Nanobody mutations at a helical surface of a HEPN domain protein

The nanobody covers a mostly helical surface of a HEPN domain-containing protein from a Saprospiraceae bacterium. Helices from the two ends of the target chain present a patch of leucine and isoleucine side chains among charged residues. All structures and binding outcomes described here are computed, not measured.

Target sequence: MLTKQGHIDYWLKAGHESWDSAEFCYKGGRNVDALFFYCLAVEKYLKANFVLDNIQNLAPRIHELQAIYSQTEIQLEPELIDYLDNVNRWNLEGRYPDFKFSLHKLATADYMKNHLVKLNKLRICLLERL

Starting nanobody: EVQLVESGGGLVQPGGSLRLSCAASGSISGIDYKAWYRQAPGKGRELVAGIFDDGDTRYADSVKGRFTISRDNAKNTLYLQMNSLRPEDTAVYYCAFLDIPSSRPRPVRYWGQGTLVTVSS

A model of the two together, with the target as the first chain:
């Protein structure tokens, strides 16, 4: 039976694994796959914060980053709060499969470079309380 | 291992200024984020200001326009310039360095011992 800290550590480890998968995909030139895994990492880091900030240890079974964020005590700049919707769109595999083709065209080297700067800052903000 | 030592705290009148310093020693390569936190009596520890690897900064709303975080990478020192100080800024101020190792679930945070800032007439 996991303690509260054990639940937090589970989501942290899962987030790190998704982040490492994203970086592996990115280094291999698989930009769309990388963005998908970056989104999963952010979701898992948000769920770690949910467990930290709530009496319940069971994170919500949702994938809407804004909805998870709203149930945490994380303080983000408004620009990063809005950015969660951008990140969320990268995980459209189960809902908008045709978006993957559009994202493939959008995910140029410049797109990745600009978003990785924002993703790294977001990651730090999500982890600094844990 | 990173060791952090804060200095520059003290007693100051409202409207005054102080400059906090945080001297870092040890292996600081791989540090992802450097920040100042504070803890007022009866409250939790809160973020005051942070500086990212690329030099971008962030601030708590309560200190924007009054406080400035900066660093001197050659001296391994983090600074907090505090201007227009108010009684509600009274707190113990802590320097923190954040390392996010890939092999561990939790980020590793290095903390200083804290330096007291008291703002009172």
């Amino acid at each position: 039976m996991l303690t509260k800290q054990g639940h937090i550590d589970y989501w942290l480890k899962a987030g790190h694994e998704s982040w490492d998968s994203a970086e592996f995909c990115y280094k291999g030139g698989r930009n769309v796959d990388a963005l998908f895994f970056y989104c999963l990492a952010v979701e898992k880091y948000l769920k770690a914060n949910f467990v930290l900030d709530n009496i319940q240890n069971l994170a919500p079974r949702i994938h809407e980053l804004q909805a998870i964020y709203s149930q945490t005590e994380i303080q983000l700049e408004p620009e990063l709060i809005d950015y969660l919707d951008n990140v969320n769109r990268w995980n459209l595999e189960g809902r908008y499969p045709d978006f993957k083709f559009s994202l493939h065209k959008l995910a140029t080297a410049d797109y990745m470079k600009n978003h990785l700067v924002k993703l790294n800052k977001l990651r730090i903000c999500l982890l600094e309380r844990l | 291992e990173v060791q952090l030592v804060e200095s520059g705290g003290g007693l100051v009148q409202p409207g005054g200024s102080l400059r906090l310093s945080c001297a870092a020693s040890g292996s600081i390569s791989g540090i992802d984020y450097k920040a100042w936190y504070r803890q007022a009596p009866g409250k939790g520890r809160e973020l005051v200001a942070g500086i990212f690897d690329d030099g971008d900064t962030r601030y708590a709303d309560s200190v924007k326009g009054r406080f400035t975080i900066s660093r001197d990478n050659a001296k391994n020192t983090l600074y907090l310039q505090m201007n227009s100080l108010r009684p509600e800024d009274t707190a113990v101020y802590y320097c923190a360095f954040l390392d996010i190792p890939s092999s561990r679930p939790r980020p590793v945070r290095y903390w200083g011992q804290g330096t007291l800032v008291t703002v009172s007439s």

Numbering is sequential along each chain and follows no antibody scheme. At the start, the binder's CDR1 loop rests on target Ile124, CDR2 pairs with target Lys121 and Glu128, and CDR3 reaches from target Leu127 across to Asp9 and His16. Every mutation is in the binder and is applied to the best design so far.

Round 1 changes aspartate 32 to leucine, phenylalanine 52 to tyrosine and arginine 109 to isoleucine, and is predicted to bind far worse. Originally, Asp32 and Phe52 lie against target Ile124, and Arg109 hydrogen bonds to the target backbone. The variant cannot be placed reliably, so the cause is unresolved.

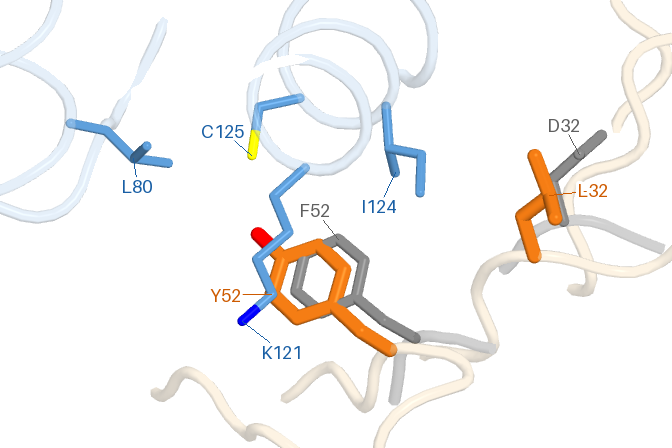
Phenylalanine 52 to tyrosine and aspartate 32 to leucine near target Lys121 and Ile124, with old side chains gray, new ones orange and target residues blue. Dashes in these pictures mark polar contacts in a single prediction; the text goes by what most predictions agree on, which may be fewer bonds.

Round 2 combines tyrosine 33 to isoleucine, isoleucine 100 to methionine and arginine 106 to alanine, with a strongly negative predicted effect. No dependable complex emerges, but the new side chains cannot reproduce Tyr33's hydrogen bond to target Glu128 or Arg106's salt bridge to target Asp9.

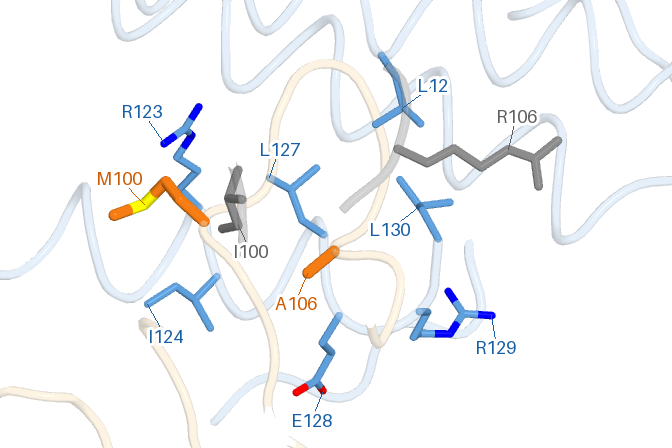
Isoleucine 100 to methionine and arginine 106 to alanine, overlaid near target Leu12 and Leu127.

In round 3, serine 102 to lysine and proline 105 to valine are predicted to improve binding greatly. Ser102 only grazes target Asp20, whereas Lys102 forms salt bridges with target Asp20 and Glu23. Val105 keeps the backbone hydrogen bond to target His16 and extends its packing from target Asp9 to Leu12 and Lys13. Charge pairing, broader packing or both plausibly outweigh the contacts lost by binder Ile100 and Arg104. Both mutations are carried forward.

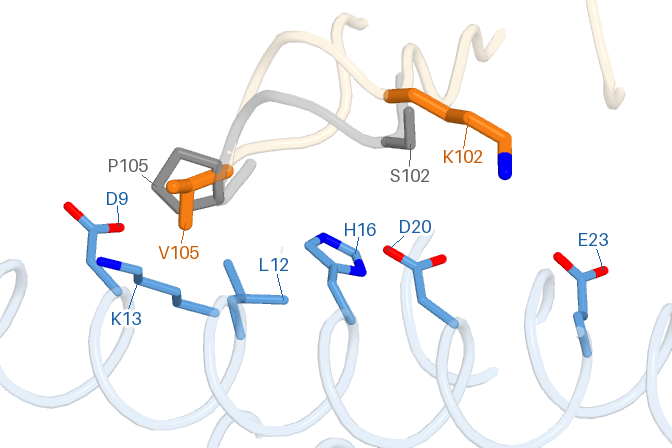
Proline 105 to valine and serine 102 to lysine near target Leu12, His16, Asp20 and Glu23.

Round 4 introduces isoleucine 28 to threonine, tyrosine 33 to histidine and arginine 109 to leucine, and is superior by the score. His33 stays against target Ile124, positions 33 and 109 lose their hydrogen bonds to target Glu128, and position 28 makes no lasting contact. Binder Lys64 replaces Arg58 as the salt bridge partner of target Glu77. These contacts do not readily explain the gain. All three mutations are kept.

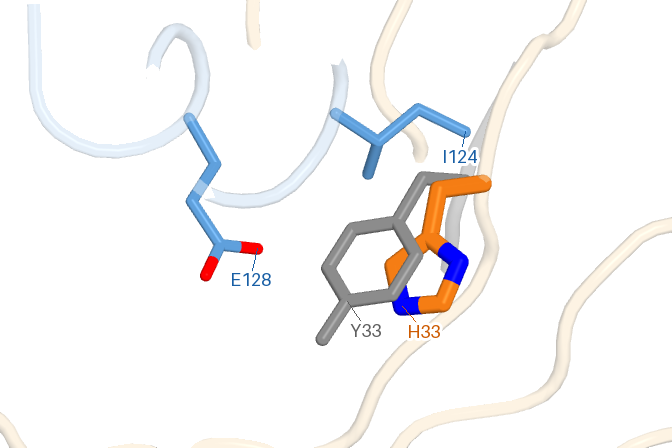
Tyrosine 33 to histidine near target Ile124 and Glu128.

In round 5, histidine 33 to phenylalanine, aspartate 54 to glutamine and arginine 106 to serine are predicted to impair binding severely. The variant's placement is uncertain, possibly because it lacks the charges with which Asp54 engages target Lys121 and Arg106 engages target Asp9.

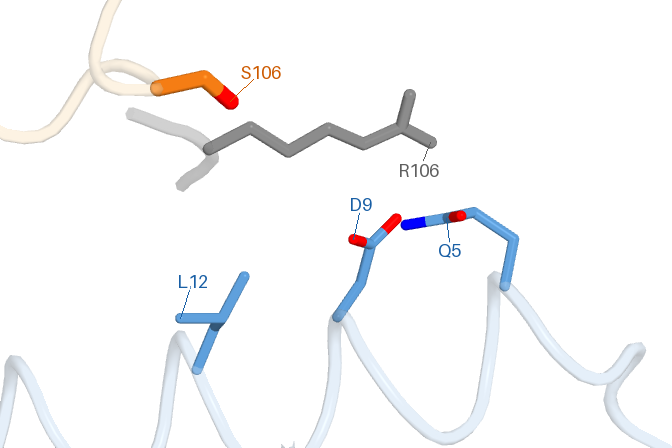
Arginine 106 to serine, overlaid near target Gln5 and Asp9.

Round 6, aspartate 56 to glutamate with leucine 109 to isoleucine, leaves predicted binding essentially unchanged. The longer Glu56 preserves the salt bridge to target Lys121 and adds packing against it, while position 109 still only brushes target Glu128. Neither mutation is adopted.

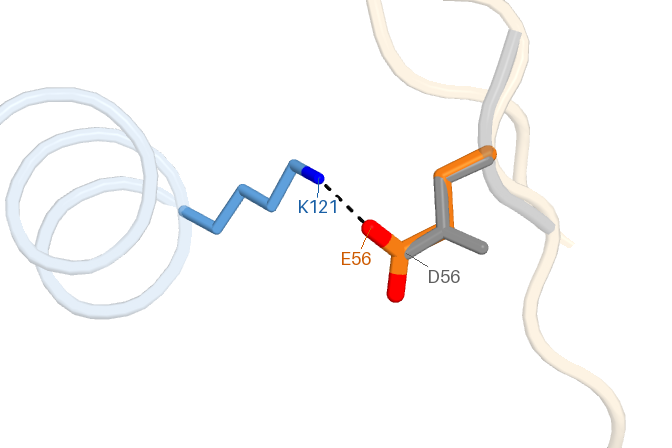
Aspartate 56 to glutamate beside target Lys121.

Round 7 changes aspartate 32 to tryptophan, phenylalanine 52 to methionine and arginine 58 to glycine, and is far inferior by the score. It removes the ring lying on target Lys121 and Ile124 and the Arg58 salt bridge to target Glu128, while adding bulk at position 32. Without a trustworthy structure, any of these could be responsible.

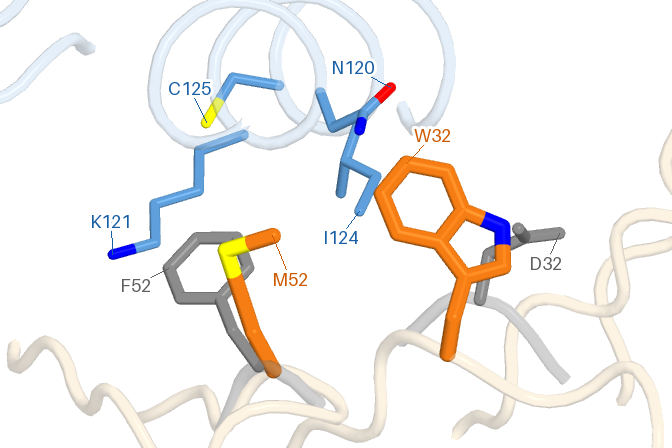
Phenylalanine 52 to methionine and aspartate 32 to tryptophan, overlaid near target Lys121 and Ile124.

With phenylalanine 52 to histidine, isoleucine 100 to methionine and valine 105 to isoleucine, round 8 is predicted to bind much worse. The replaced residues cover target Ile124, Leu127 and Leu12, respectively. A more polar ring and longer side chains may suit this nonpolar patch poorly, though the new arrangement is uncertain.

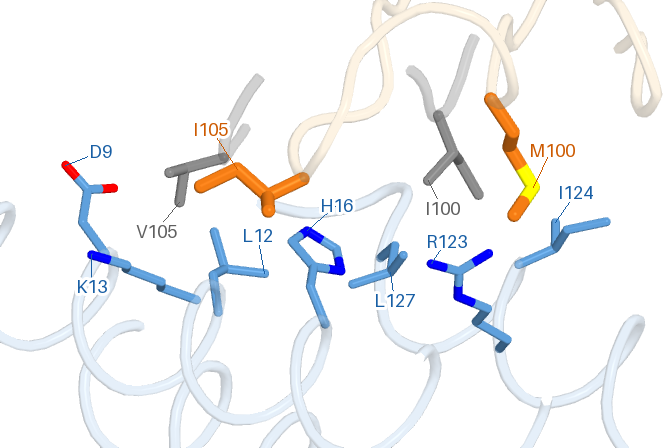
Valine 105 to isoleucine and isoleucine 100 to methionine, overlaid near target Leu12 and Leu127.

Round 9 pairs leucine 98 to valine with leucine 109 to asparagine, and the predicted effect is strongly negative. Val98 still meets target Glu128, and binder Asn109 and His33 gain hydrogen bonds to that residue, while binder Val105 loses touch with target Lys13. The contacts do not account for so large a decline.

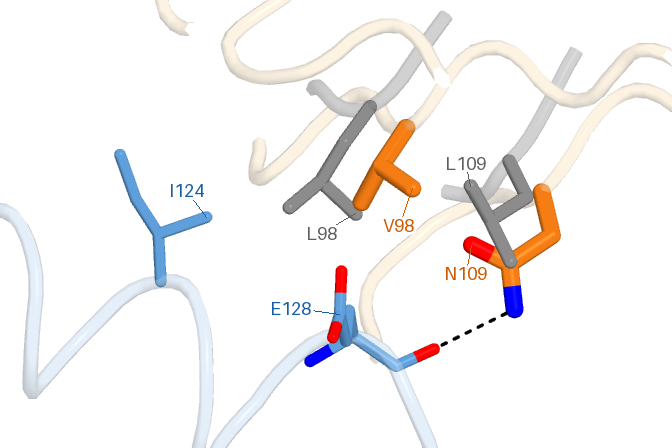
Leucine 98 to valine and leucine 109 to asparagine near target Glu128.

In round 10, arginine 58 to aspartate and proline 107 to phenylalanine give a design far inferior by the score. No reliable binding mode is found. Asp58 may repel target Glu128, the arginine's former partner, and phenylalanine may disturb the loop shape that holds Pro107 against target Leu127.

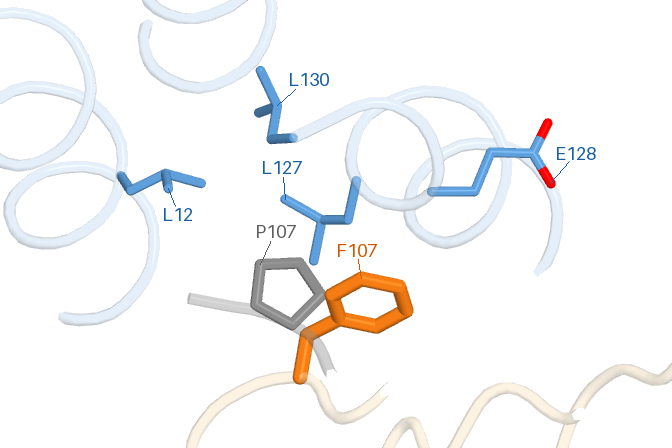
Proline 107 to phenylalanine, overlaid near target Leu127 and Leu130.

Round 11 makes tyrosine 59 to asparagine, isoleucine 100 to valine and valine 105 to phenylalanine, and is predicted to impair binding greatly. Position 59 remains marginal at target Glu77. The shorter Val100 hardly reaches target Leu127, and Phe105 loses both the packing on target Asp9, Leu12 and Lys13 and the hydrogen bond to target His16. A loosened CDR3 is the likely explanation.

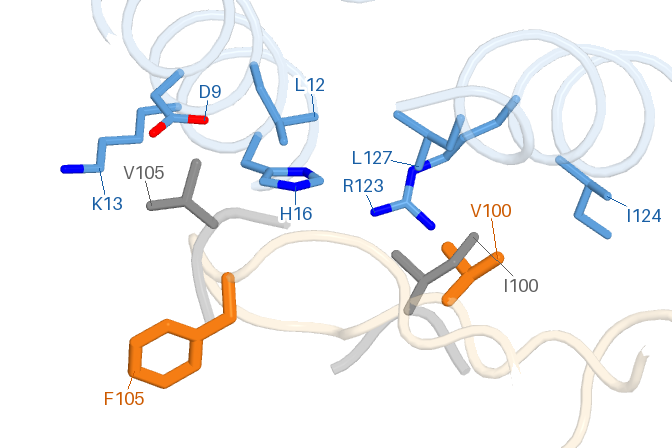
Valine 105 to phenylalanine and isoleucine 100 to valine near target His16 and Leu127.

For round 12, aspartate 32 to tyrosine and histidine 33 to leucine, the predicted effect is strongly negative. Both replaced residues sit against target Ile124. The variant has no credible placement, which suggests that more hydrophobic side chains here do not ensure a fit.

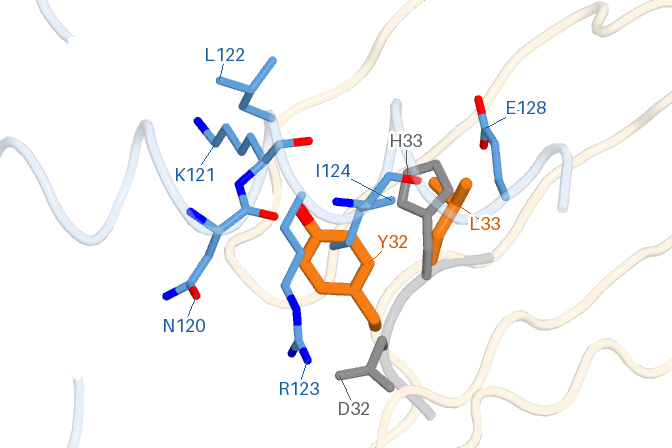
Aspartate 32 to tyrosine and histidine 33 to leucine, overlaid near target Ile124.

Round 13 changes isoleucine 100 to leucine, serine 103 to glycine and valine 108 to isoleucine, and is predicted to bind better. Leu100 maintains the contact with target Leu127, positions 103 and 108 have no consistent target partner, and binder Pro101 now rests on target His16. A subtle resettling of CDR3 may be responsible, but no single mutation can be credited. This becomes the best design so far.

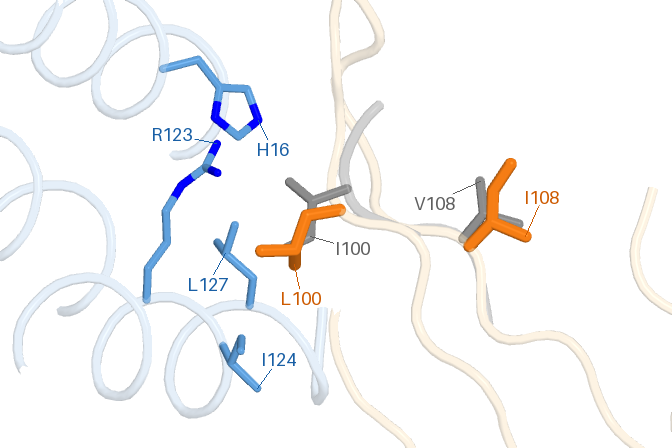
Isoleucine 100 to leucine and valine 108 to isoleucine near target His16 and Leu127.

In round 14, histidine 33 to phenylalanine, arginine 58 to serine and valine 105 to glycine are far inferior by the score. The nanobody docks differently, with these positions meeting target Phe37, Phe24 and Arg95, respectively. Losing the salt bridge to target Glu128 and the packing on target Asp9 and Leu12 may destabilize the earlier arrangement.

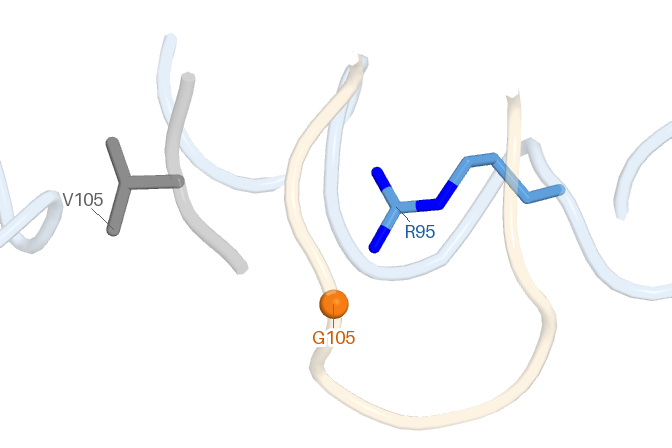
Valine 105 to glycine, overlaid near target Arg95.

Round 15 combines aspartate 32 to tyrosine, phenylalanine 52 to glutamate and leucine 100 to glutamate, and is predicted to bind far worse. Asp32 makes little contact beforehand, but Phe52 and Leu100 cover target Ile124 and Leu127. Burying carboxylates there is probably costly, although no firm structure confirms this.

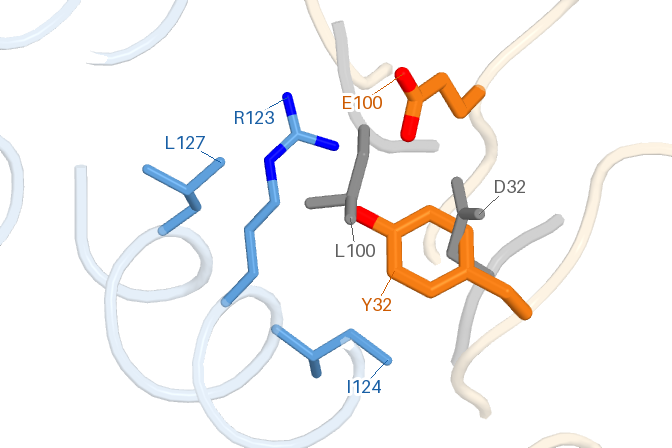
Leucine 100 to glutamate and aspartate 32 to tyrosine, overlaid near target Ile124 and Leu127.

In round 16, leucine 100 to phenylalanine and proline 101 to asparagine are predicted to impair binding severely. Phe100 reaches target Ile124 as well as Leu127, and binder Tyr37 gains a hydrogen bond to target Glu128. However, Asn101 leaves target His16 and binder Pro107 leaves target Leu130. The added bulk or the loss of proline's rigidity may distort the loop.

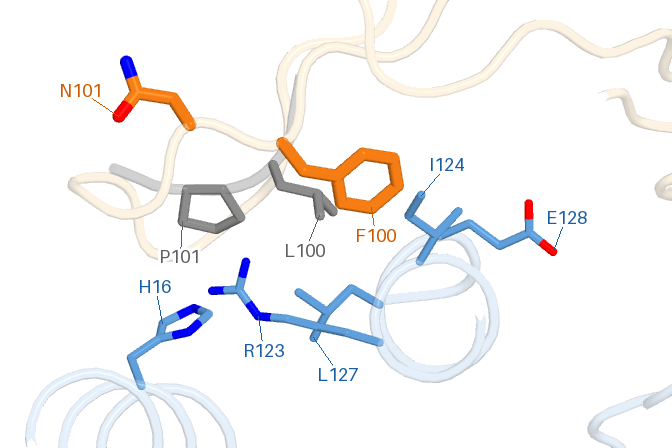
Leucine 100 to phenylalanine and proline 101 to asparagine near target His16, Ile124 and Leu127.

The best design overall comes from round 13 and includes the mutations of rounds 3 and 4. It has a confidently modelled interface and is predicted to bind far better than the start.

Final nanobody: EVQLVESGGGLVQPGGSLRLSCAASGSTSGIDHKAWYRQAPGKGRELVAGIFDDGDTRYADSVKGRFTISRDNAKNTLYLQMNSLRPEDTAVYYCAFLDLPKGRVRPILYWGQGTLVTVSS

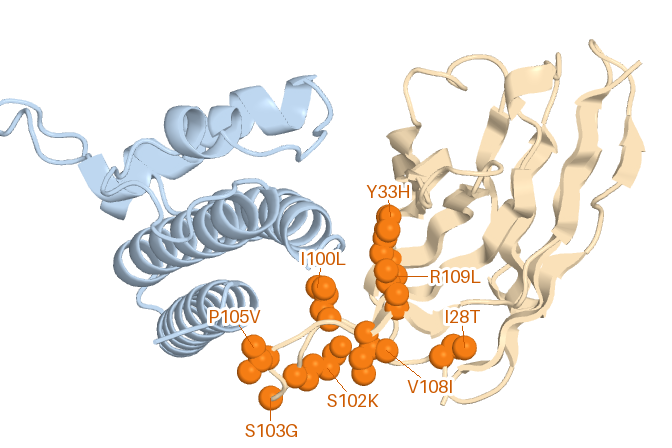
The final complex, with the target pale blue, the binder pale orange and side chains that differ from the start as orange spheres.

The predictions favor a binder with closely fitted packing flanked by complementary charges. Binder His33 and Phe52 supply rings for target Ile124, while nonpolar Leu100 and Pro107 cover target Leu127. On the other helix, binder Pro101 meets target His16 and the compact Val105 fits against target Asp9 and Leu12. Around these, acidic binder residues 54 and 56 pair with target Lys121, and binder Arg58, Lys64 and Arg106 pair with target Glu128, Glu77 and Asp9, respectively. Binder Lys102 arrives with a large gain, but its salt bridges are not among the final contacts.

The predictions disfavor designs that remove or reverse the paired charges, put carboxylates on the nonpolar patch, or introduce large aromatic residues at binder positions 32, 100, 105 or 107. Extra hydrogen bonds to target Glu128 do not guarantee an improvement. Because every round combines mutations, these preferences for individual positions remain inferences.